Designing a nanobody against a cupin domain-containing protein

The target is a cupin domain-containing protein from Actinocorallia, possibly a single domain of it: MSFVVHVADAVLEASGDGTAAAVLHEAGGVERGIWEIEPGTATDIEADEIFVVIEGRATIVIEDGPTLEVGPGDVCVFDKGARTTWHVHERLRKVYQITGSGG

The starting nanobody, numbered sequentially like the target: QVQLVESGGALVQPGGSLRLSCAASGFTSRINAVRWYRQAPGKEREWVAGMVVSLGTTSYEDSVKGRFTISRDDARNTVYLQMNSLKPEDTAVYYCNVRVKNFYWGQGTQVTVSS

Predicted structure:
């Protein structure tokens, strides 16, 4: 199916932890969607992921790795298993692709 | 506790049909995408079918397209894989998979297609 979504206008499903998401596409074990997080601090163990920031700003600290500063127009890549702390300065909305095929 | 349970695997003759079920329980966040994978002996696990639950859109690996159908029963929080026109090369352990924050896998259900 082919369609278009304006990222800023997309309606996302809230998770109750200050994040929200909408999955737009799933094929071949590759998931694509829009994700959003409110200002604050959150930790995660990342999947094999690429994303582009559409709105917002954050500092992402990778345990035993670099500290990343991301904002609108930036592309970020995570290797699977990266342990991150997100310091979200402005509500951040991103378009992502996550690969998790094979486990 | 989070759990995915596959069922419905069986021995079936070529040309036969089976319906697999994946029952999801213990999830506190919405499951918005579901996938089926399979693994034949000595081979790597391969993606078979996927569904974006909120959109109702589906996708299939080329070798099963037109023969397999993924579907969902909203009331039962259960996902199905209808497998028609089964071939010996469909023999595998079938797994369901979801992602909420992490990927979750079921334990698998064995499908054997032989004459």
């Amino acid at each position: 199916m082919s369609f278009v979504v304006h990222v800023a206008d997309a309606v996302l499903e809230a998770s109750g932890d200050g994040t929200a998401a909408a999955v737009l596409h799933e094929a071949g074990g590759v998931e694509r969607g829009i994700w959003e997080i409110e200002p604050g601090t959150a930790t995660d163990i990342e999947a094999d992921e690429i994303f582009v920031v559409i709105e917002g700003r954050a500092t992402i600290v990778i345990e035993d790795g670099p500290t990343l500063e991301v904002g609108p127009g930036d592309v970020c890549v995570f290797d699977k298993g990266a342990r991150t702390t997100w310091h979200v300065h402005e509500r951040l909305r991103k378009v992502y692709q996550i690969t998790g095929s094979g486990g | 506790q989070v759990q995915l349970v596959e069922s419905g695997g069986a021995l079936v003759q070529p040309g036969g049909s089976l319906r697999l079920s994946c029952a999801a329980s213990g999830f506190t966040s919405r499951i918005n995408a579901v996938r089926w994978y399979r693994q034949a002996p000595g081979k790597e696990r391969e993606w078979v079918a996927g569904m974006v639950v909120s959109l109702g859109t589906t996708s299939y690996e080329d070798s099963v397209k037109g023969r397999f159908t993924i579907s969902r029963d909203d009331a039962r929080n259960t996902v199905y894989l209808q497998m028609n026109s089964l071939k010996p090369e469909d023999t595998a352990v079938y797994y369901c998979n979801v992602r909420v924050k992490n990927f979750y896998w079921g334990q698998g259900t064995q499908v054997t297609v032989s004459s």

All structures and binding effects described here come from computation, not measurement.

Assuming the binder acquires R30Y and R35E, its complex with the target is predicted to be far less stable. Originally, binder R30 forms a salt bridge with target E13, and binder R35 with target E26 and E31. The variant cannot be placed reliably on the target. Tyrosine removes a positive charge and glutamate brings a negative one toward two acids, so either could be responsible. The starting design stays.

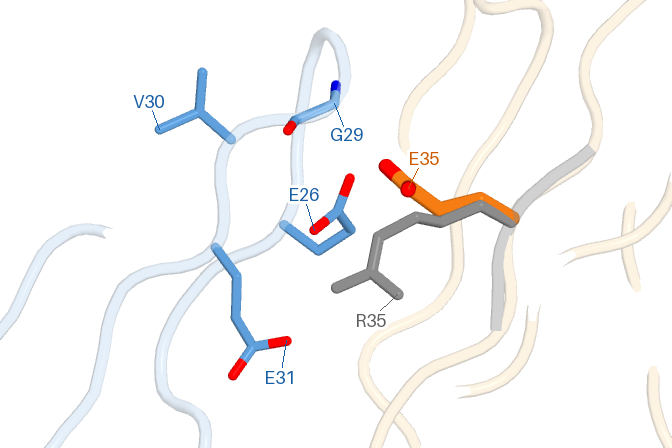
R35E, laid onto the earlier design's pose near target E26, G29 and E31, with the old side chain gray, the new one orange and target residues blue. The close-ups each come from a single predicted structure, whose polar contacts are dashed; the text goes by what most predictions agree on, which may be fewer bonds.

Consider S59P with F103D. Relative to the starting design, predicted affinity is greatly lowered. Binder S59, in CDR2, hydrogen-bonds to the backbone of target E26, while binder F103, in CDR3, rests against target I98 and G100. Proline cannot donate a hydrogen bond, and aspartate is a poor partner for isoleucine. With no dependable pose for the variant, these remain possible causes.

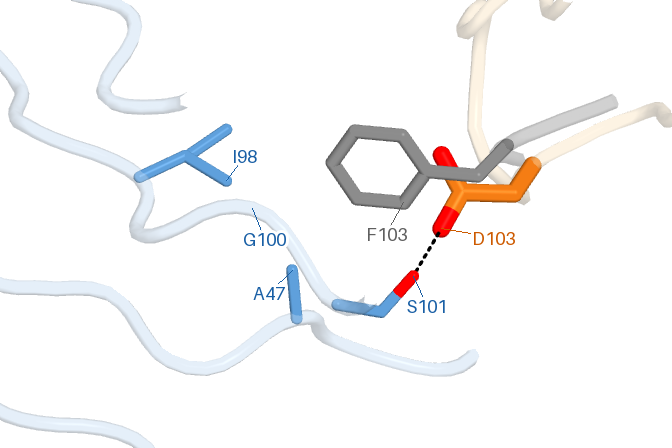
F103D beside target A47, I98, G100 and S101.

Bearing V52L, the binder is expected to bind much less strongly. Its V52, in CDR2, sits against target V23, H25 and E26, and the leucine variant finds no convincing binding position. Both side chains are hydrophobic, so the likely trouble is fit: leucine is longer and branches farther from the backbone.

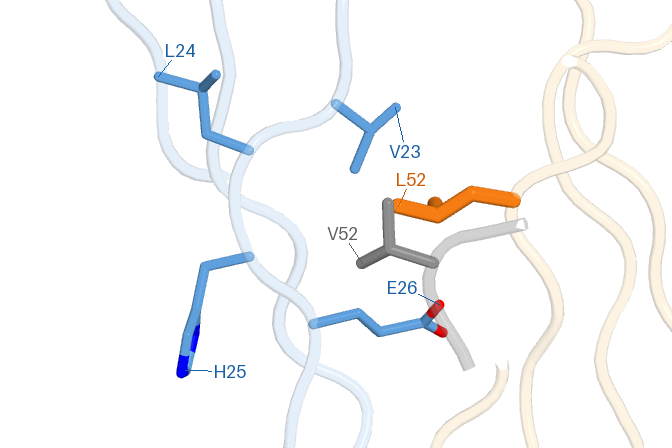
V52L beside target V23, L24, H25 and E26.

It would seem that L55D with F103T leaves predicted affinity far lower. Binder L55, in CDR2, lies against target F3 and L24, and binder F103 covers target I98. Both nonpolar contacts are handed to more polar side chains, which would plausibly weaken them, although the variant's pose is too uncertain to show how.

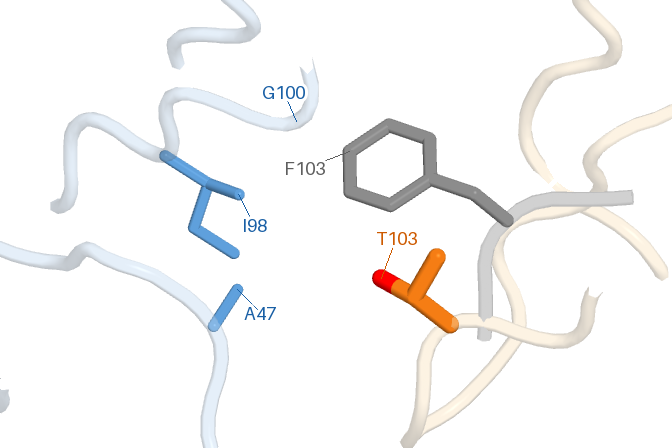
F103T beside target A47, I98 and G100.

When V52Y is introduced, modelled binding declines sharply, and no trustworthy pose emerges. Tyrosine, like leucine, is larger than the binder's valine. Together the two results suggest that there is little spare room against target V23, H25 and E26.

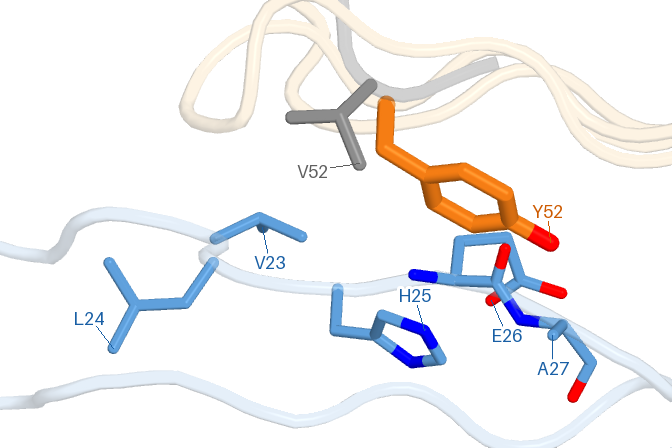
V52Y, laid onto the earlier design's pose along target V23 to A27.

R35N with R99K: a much worse binder, by prediction. Binder R35 in CDR1 and R99 in CDR3 both pair with target E31, and R35 also with target E26. Asparagine is short and neutral; lysine keeps the charge but lacks arginine's broad hydrogen-bonding group. The variant has no settled pose, and the two effects cannot be separated.

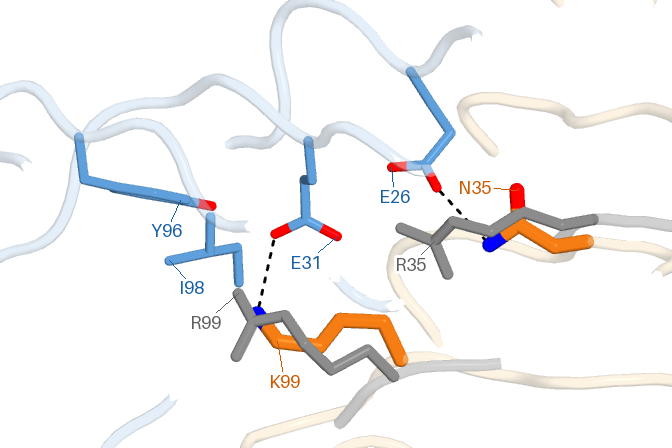
R99K and R35N near target E26, E31, Y96 and I98.

Assuming the binder acquires N102H, the complex is predicted to be more stable. Binder N102, in CDR3, has no lasting contact with the target, whereas histidine hydrogen-bonds to target D44. The ring probably presents a donor where the carboxylate can reach it. This variant becomes the best design so far.

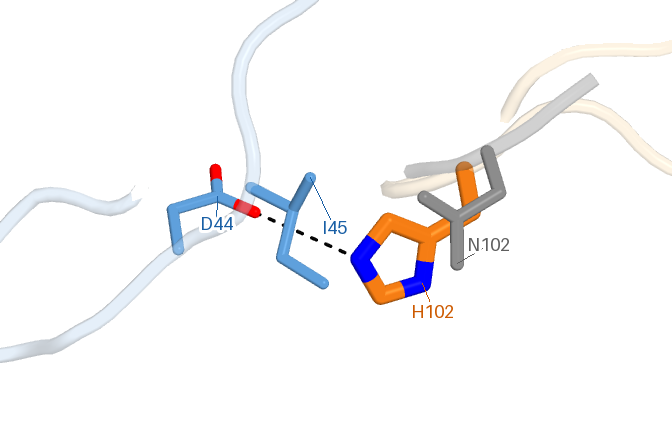
N102H beside target D44 and I45.

Consider G50D with K101R. Against the best design so far, computed affinity is greatly lowered. Binder G50 only grazes target E26, and binder K101 only brushes target T43 and D44. Aspartate would add bulk and negative charge beside a glutamate, which seems the likelier problem. However, the variant cannot be positioned with confidence, and the arginine may also contribute.

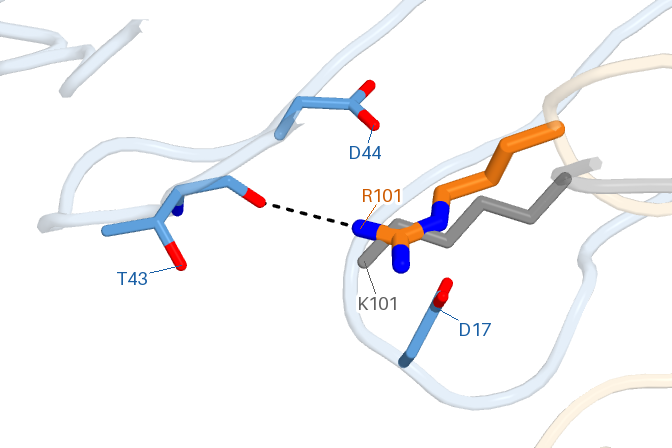
K101R near target D17, T43 and D44.

Bearing S59Y, the binder is predicted to bind less strongly. The tyrosine spreads over target H25, E26 and A27, but the serine's hydrogen bond to the backbone of target E26 is gone. Broader contact apparently does not repay the loss of a small, well-placed hydroxyl.

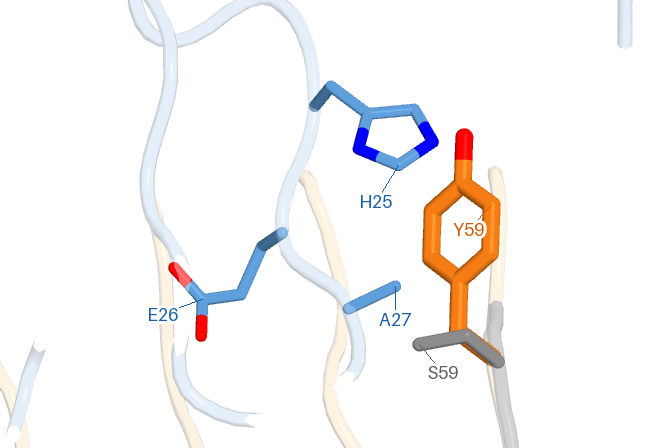
S59Y beside target H25, E26 and A27.

It would seem that S29N with L55N leaves expected affinity lower. Binder S29, in CDR1, hydrogen-bonds to the backbone of target S15, while asparagine merely leans on that residue. Binder N55 keeps none of leucine's hold on target F3 and L24, and nearby binder T57 loses target M1. Either site could account for the decline.

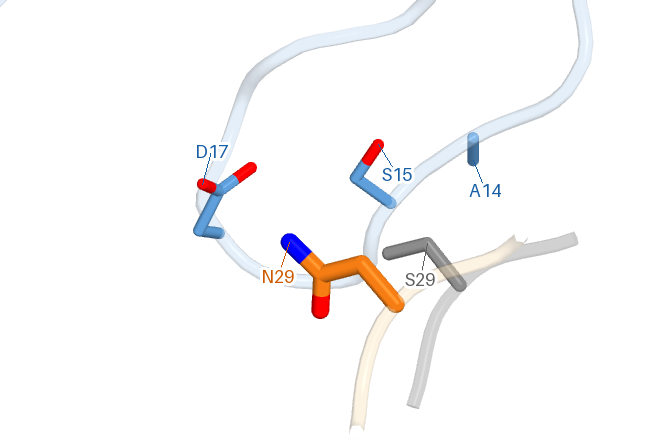
S29N beside target A14, S15 and D17.

When S29L and V100A are introduced together, predicted binding improves. Binder L29 gives up the hydrogen bond to target S15 and settles against target G16 and D17. Binder position 100 makes no lasting target contact as either valine or alanine, so any effect there is presumably indirect.

Elsewhere, binder R30 gains a hydrogen bond to the backbone of target A14, binder S59 gains another to target E26, and binder W105 meets target S101. Binder L55 and T57 let go of target F3 and M1. Neither substitution can be credited alone, and both are carried forward with H102.

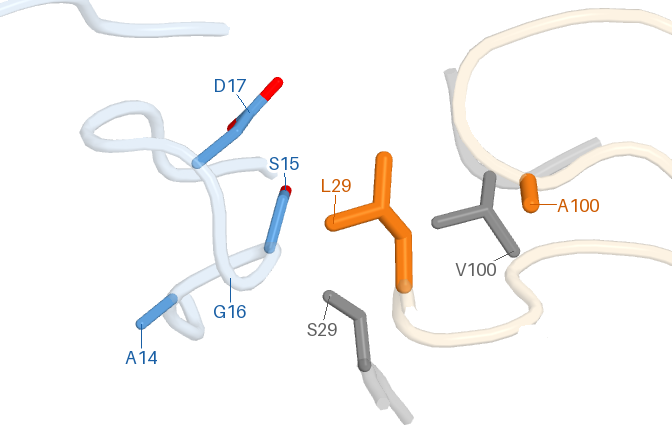
S29L and V100A, with target A14, S15, G16 and D17.

S54L: a worse binder, as modelled. Binder S54, in CDR2, just skims target V23, and leucine just skims target E13, so the local contacts explain little. Binder L55 regains target F3, but binder L29 leaves target G16, and the recently gained hydrogen bonds of binder R30 and S59 disappear. The larger side chain may shift how the loops sit.

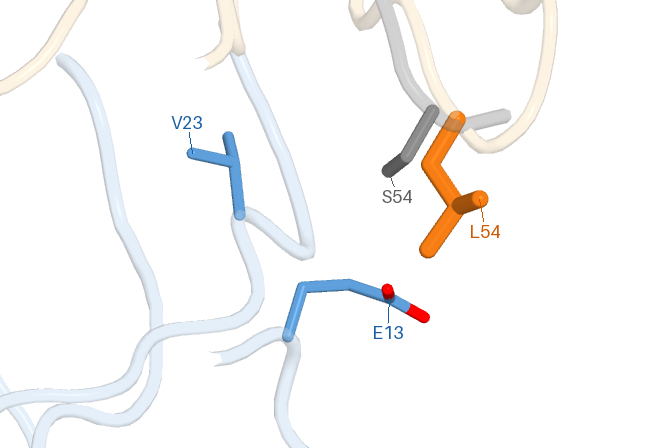
S54L near target E13 and V23.

Assuming the binder acquires R30I and R35H, the complex is expected to be far less stable. Binder R30 now combines its salt bridge to target E13 with hydrogen bonds to the backbone of target E13, A14 and A21. Isoleucine's side chain can supply none of these, and histidine, short and mostly neutral, is unlikely to replace binder R35 between target E26 and E31. No reliable pose is found.

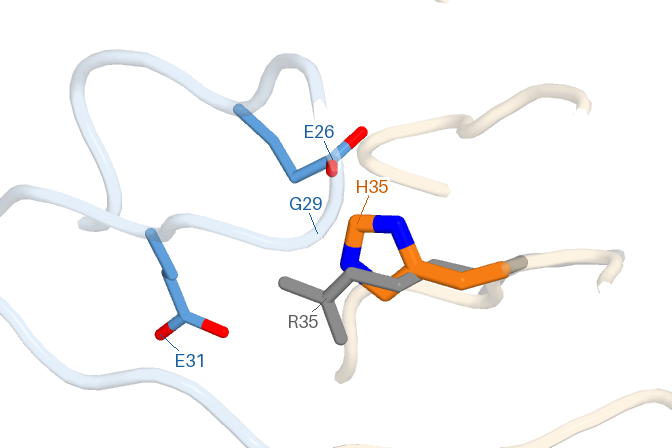
R35H, laid onto the earlier design's pose near target E26, G29 and E31.

Consider K101S. Relative to the best design so far, predicted affinity is much lower. Binder K101, once marginal, by now forms a salt bridge with target D17. Serine has neither the reach nor the charge and makes no lasting contact, while binder R30 also loses its bond to target A14. A residue's importance can evidently change as its neighbors do.

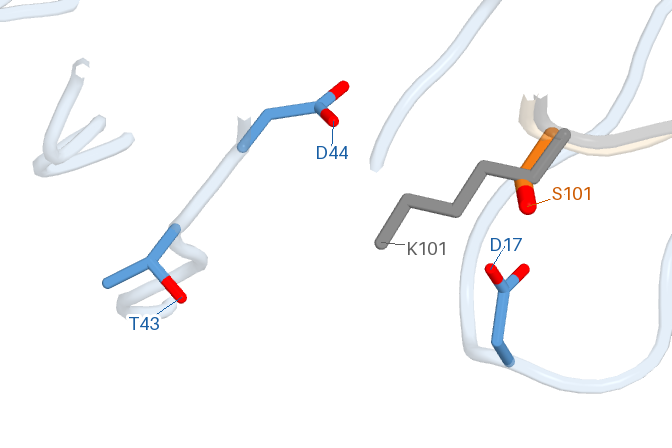
K101S near target D17, T43 and D44.

Bearing R35L, the binder is predicted to bind far less strongly, and its position on the target becomes uncertain. Here binder R35 is changed alone, so losing it is enough for a large decline. Glutamate, asparagine, histidine and leucine all lack its long, positively charged side chain, which suggests that the pairing with target E26 and E31 anchors the complex.

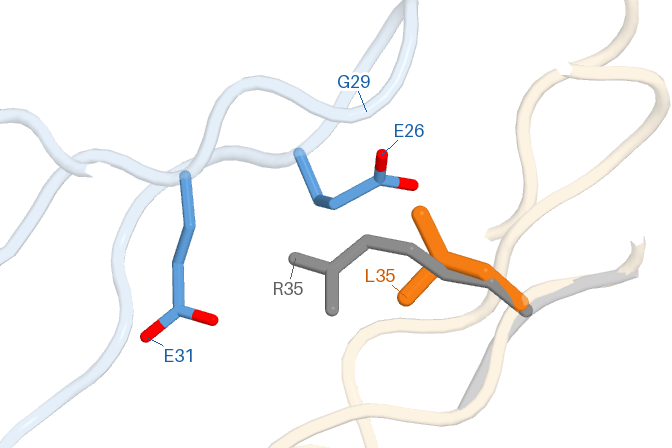
R35L, laid onto the earlier design's pose near target E26, G29 and E31.

It would seem that L29Y with K101Y leaves computed affinity lower. Binder Y29 touches target S15 and hydrogen-bonds to target D17, while binder Y101 lies against target D44 and hydrogen-bonds to it. However, the lysine's salt bridge to target D17 is gone, binder R30 loses its bond to target A14, and binder R99 trades contact with target I98 for closer contact with target E31. The new bonds may be worth less than the charge pair, although this round cannot separate the two tyrosines.

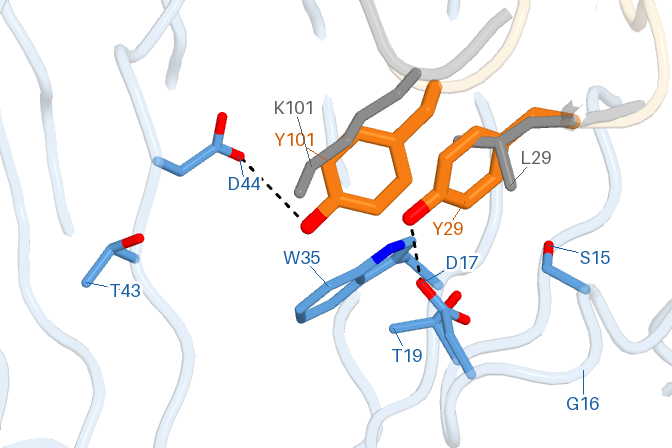
L29Y and K101Y among target S15, G16, D17, T43 and D44.

When F103A is introduced, predicted binding declines steeply. Binder F103 covers target I98, T99 and G100, and alanine keeps none of these contacts. Other contacts rearrange, with binder L55 and T57 regaining target F3 and M1 while binder L29 loses target G16. Taken with the aspartate and threonine variants, this suggests that the patch needs a large nonpolar side chain.

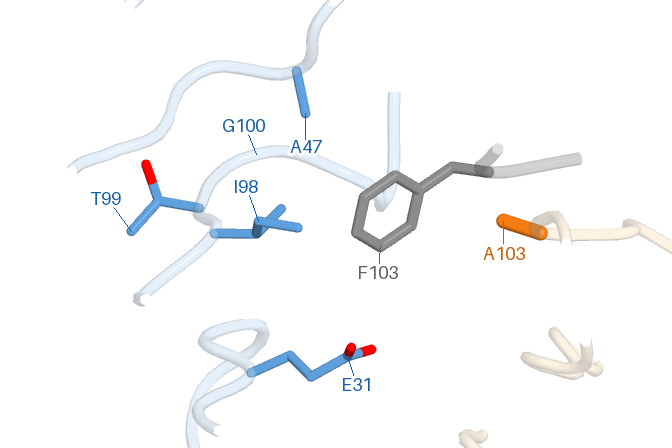
F103A near target E31, A47, I98, T99 and G100.

N32L: a better binder, by prediction. Binder N32, in CDR1, touches target V23, and leucine keeps that contact while extending to target E13. A nonpolar side chain plausibly suits both the valine and the aliphatic part of the glutamate. The gain comes even though binder R30 loses its bond to target A14 and binder R99 leaves target I98; binder L29 moves from target G16 to S15. The substitution is kept.

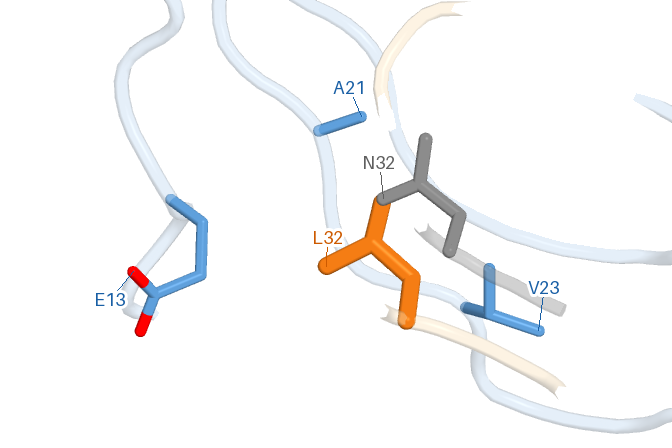
N32L beside target E13, A21 and V23.

The best design overall carries S29L, N32L, V100A and N102H. It has a confidently modelled interface and is predicted to bind far better than the start: QVQLVESGGALVQPGGSLRLSCAASGFTLRILAVRWYRQAPGKEREWVAGMVVSLGTTSYEDSVKGRFTISRDDARNTVYLQMNSLKPEDTAVYYCNVRAKHFYWGQGTQVTVSS

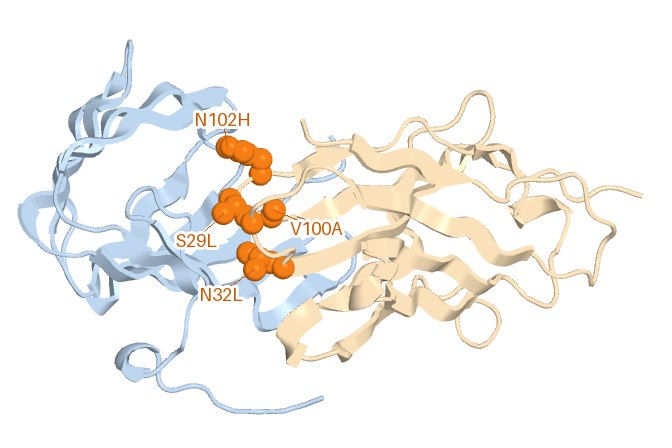
The whole final complex, with the target pale blue, the binder pale orange and the side chains that differ from the start as orange spheres.

For this target, the predictions favor long, positive side chains facing its acids. The clearest cases are binder R35 against target E26 and E31, and binder K101 against target D17. Binder R30 and R99 pair with target E13 and E31, although neither is tested alone.

They also favor nonpolar side chains of the right size: a large ring at binder 103 against target I98, a compact valine at binder 52 against target V23 to E26, and leucine at binder 32 against target E13 and V23. Binder L55 against target F3 and L24, and binder L29 with A100, are supported only by paired changes. Binder W47 and W105 add framework contacts that remain untested. Serine suits binder 59, where it bonds to the target backbone, and histidine is favored at binder 102, although its bond to target D44 is not a steady feature of the final model.

The predictions disfavor removing the positive charges, adding acids to this already acidic interface, enlarging binder positions 52, 54 or 59, and shrinking binder F103.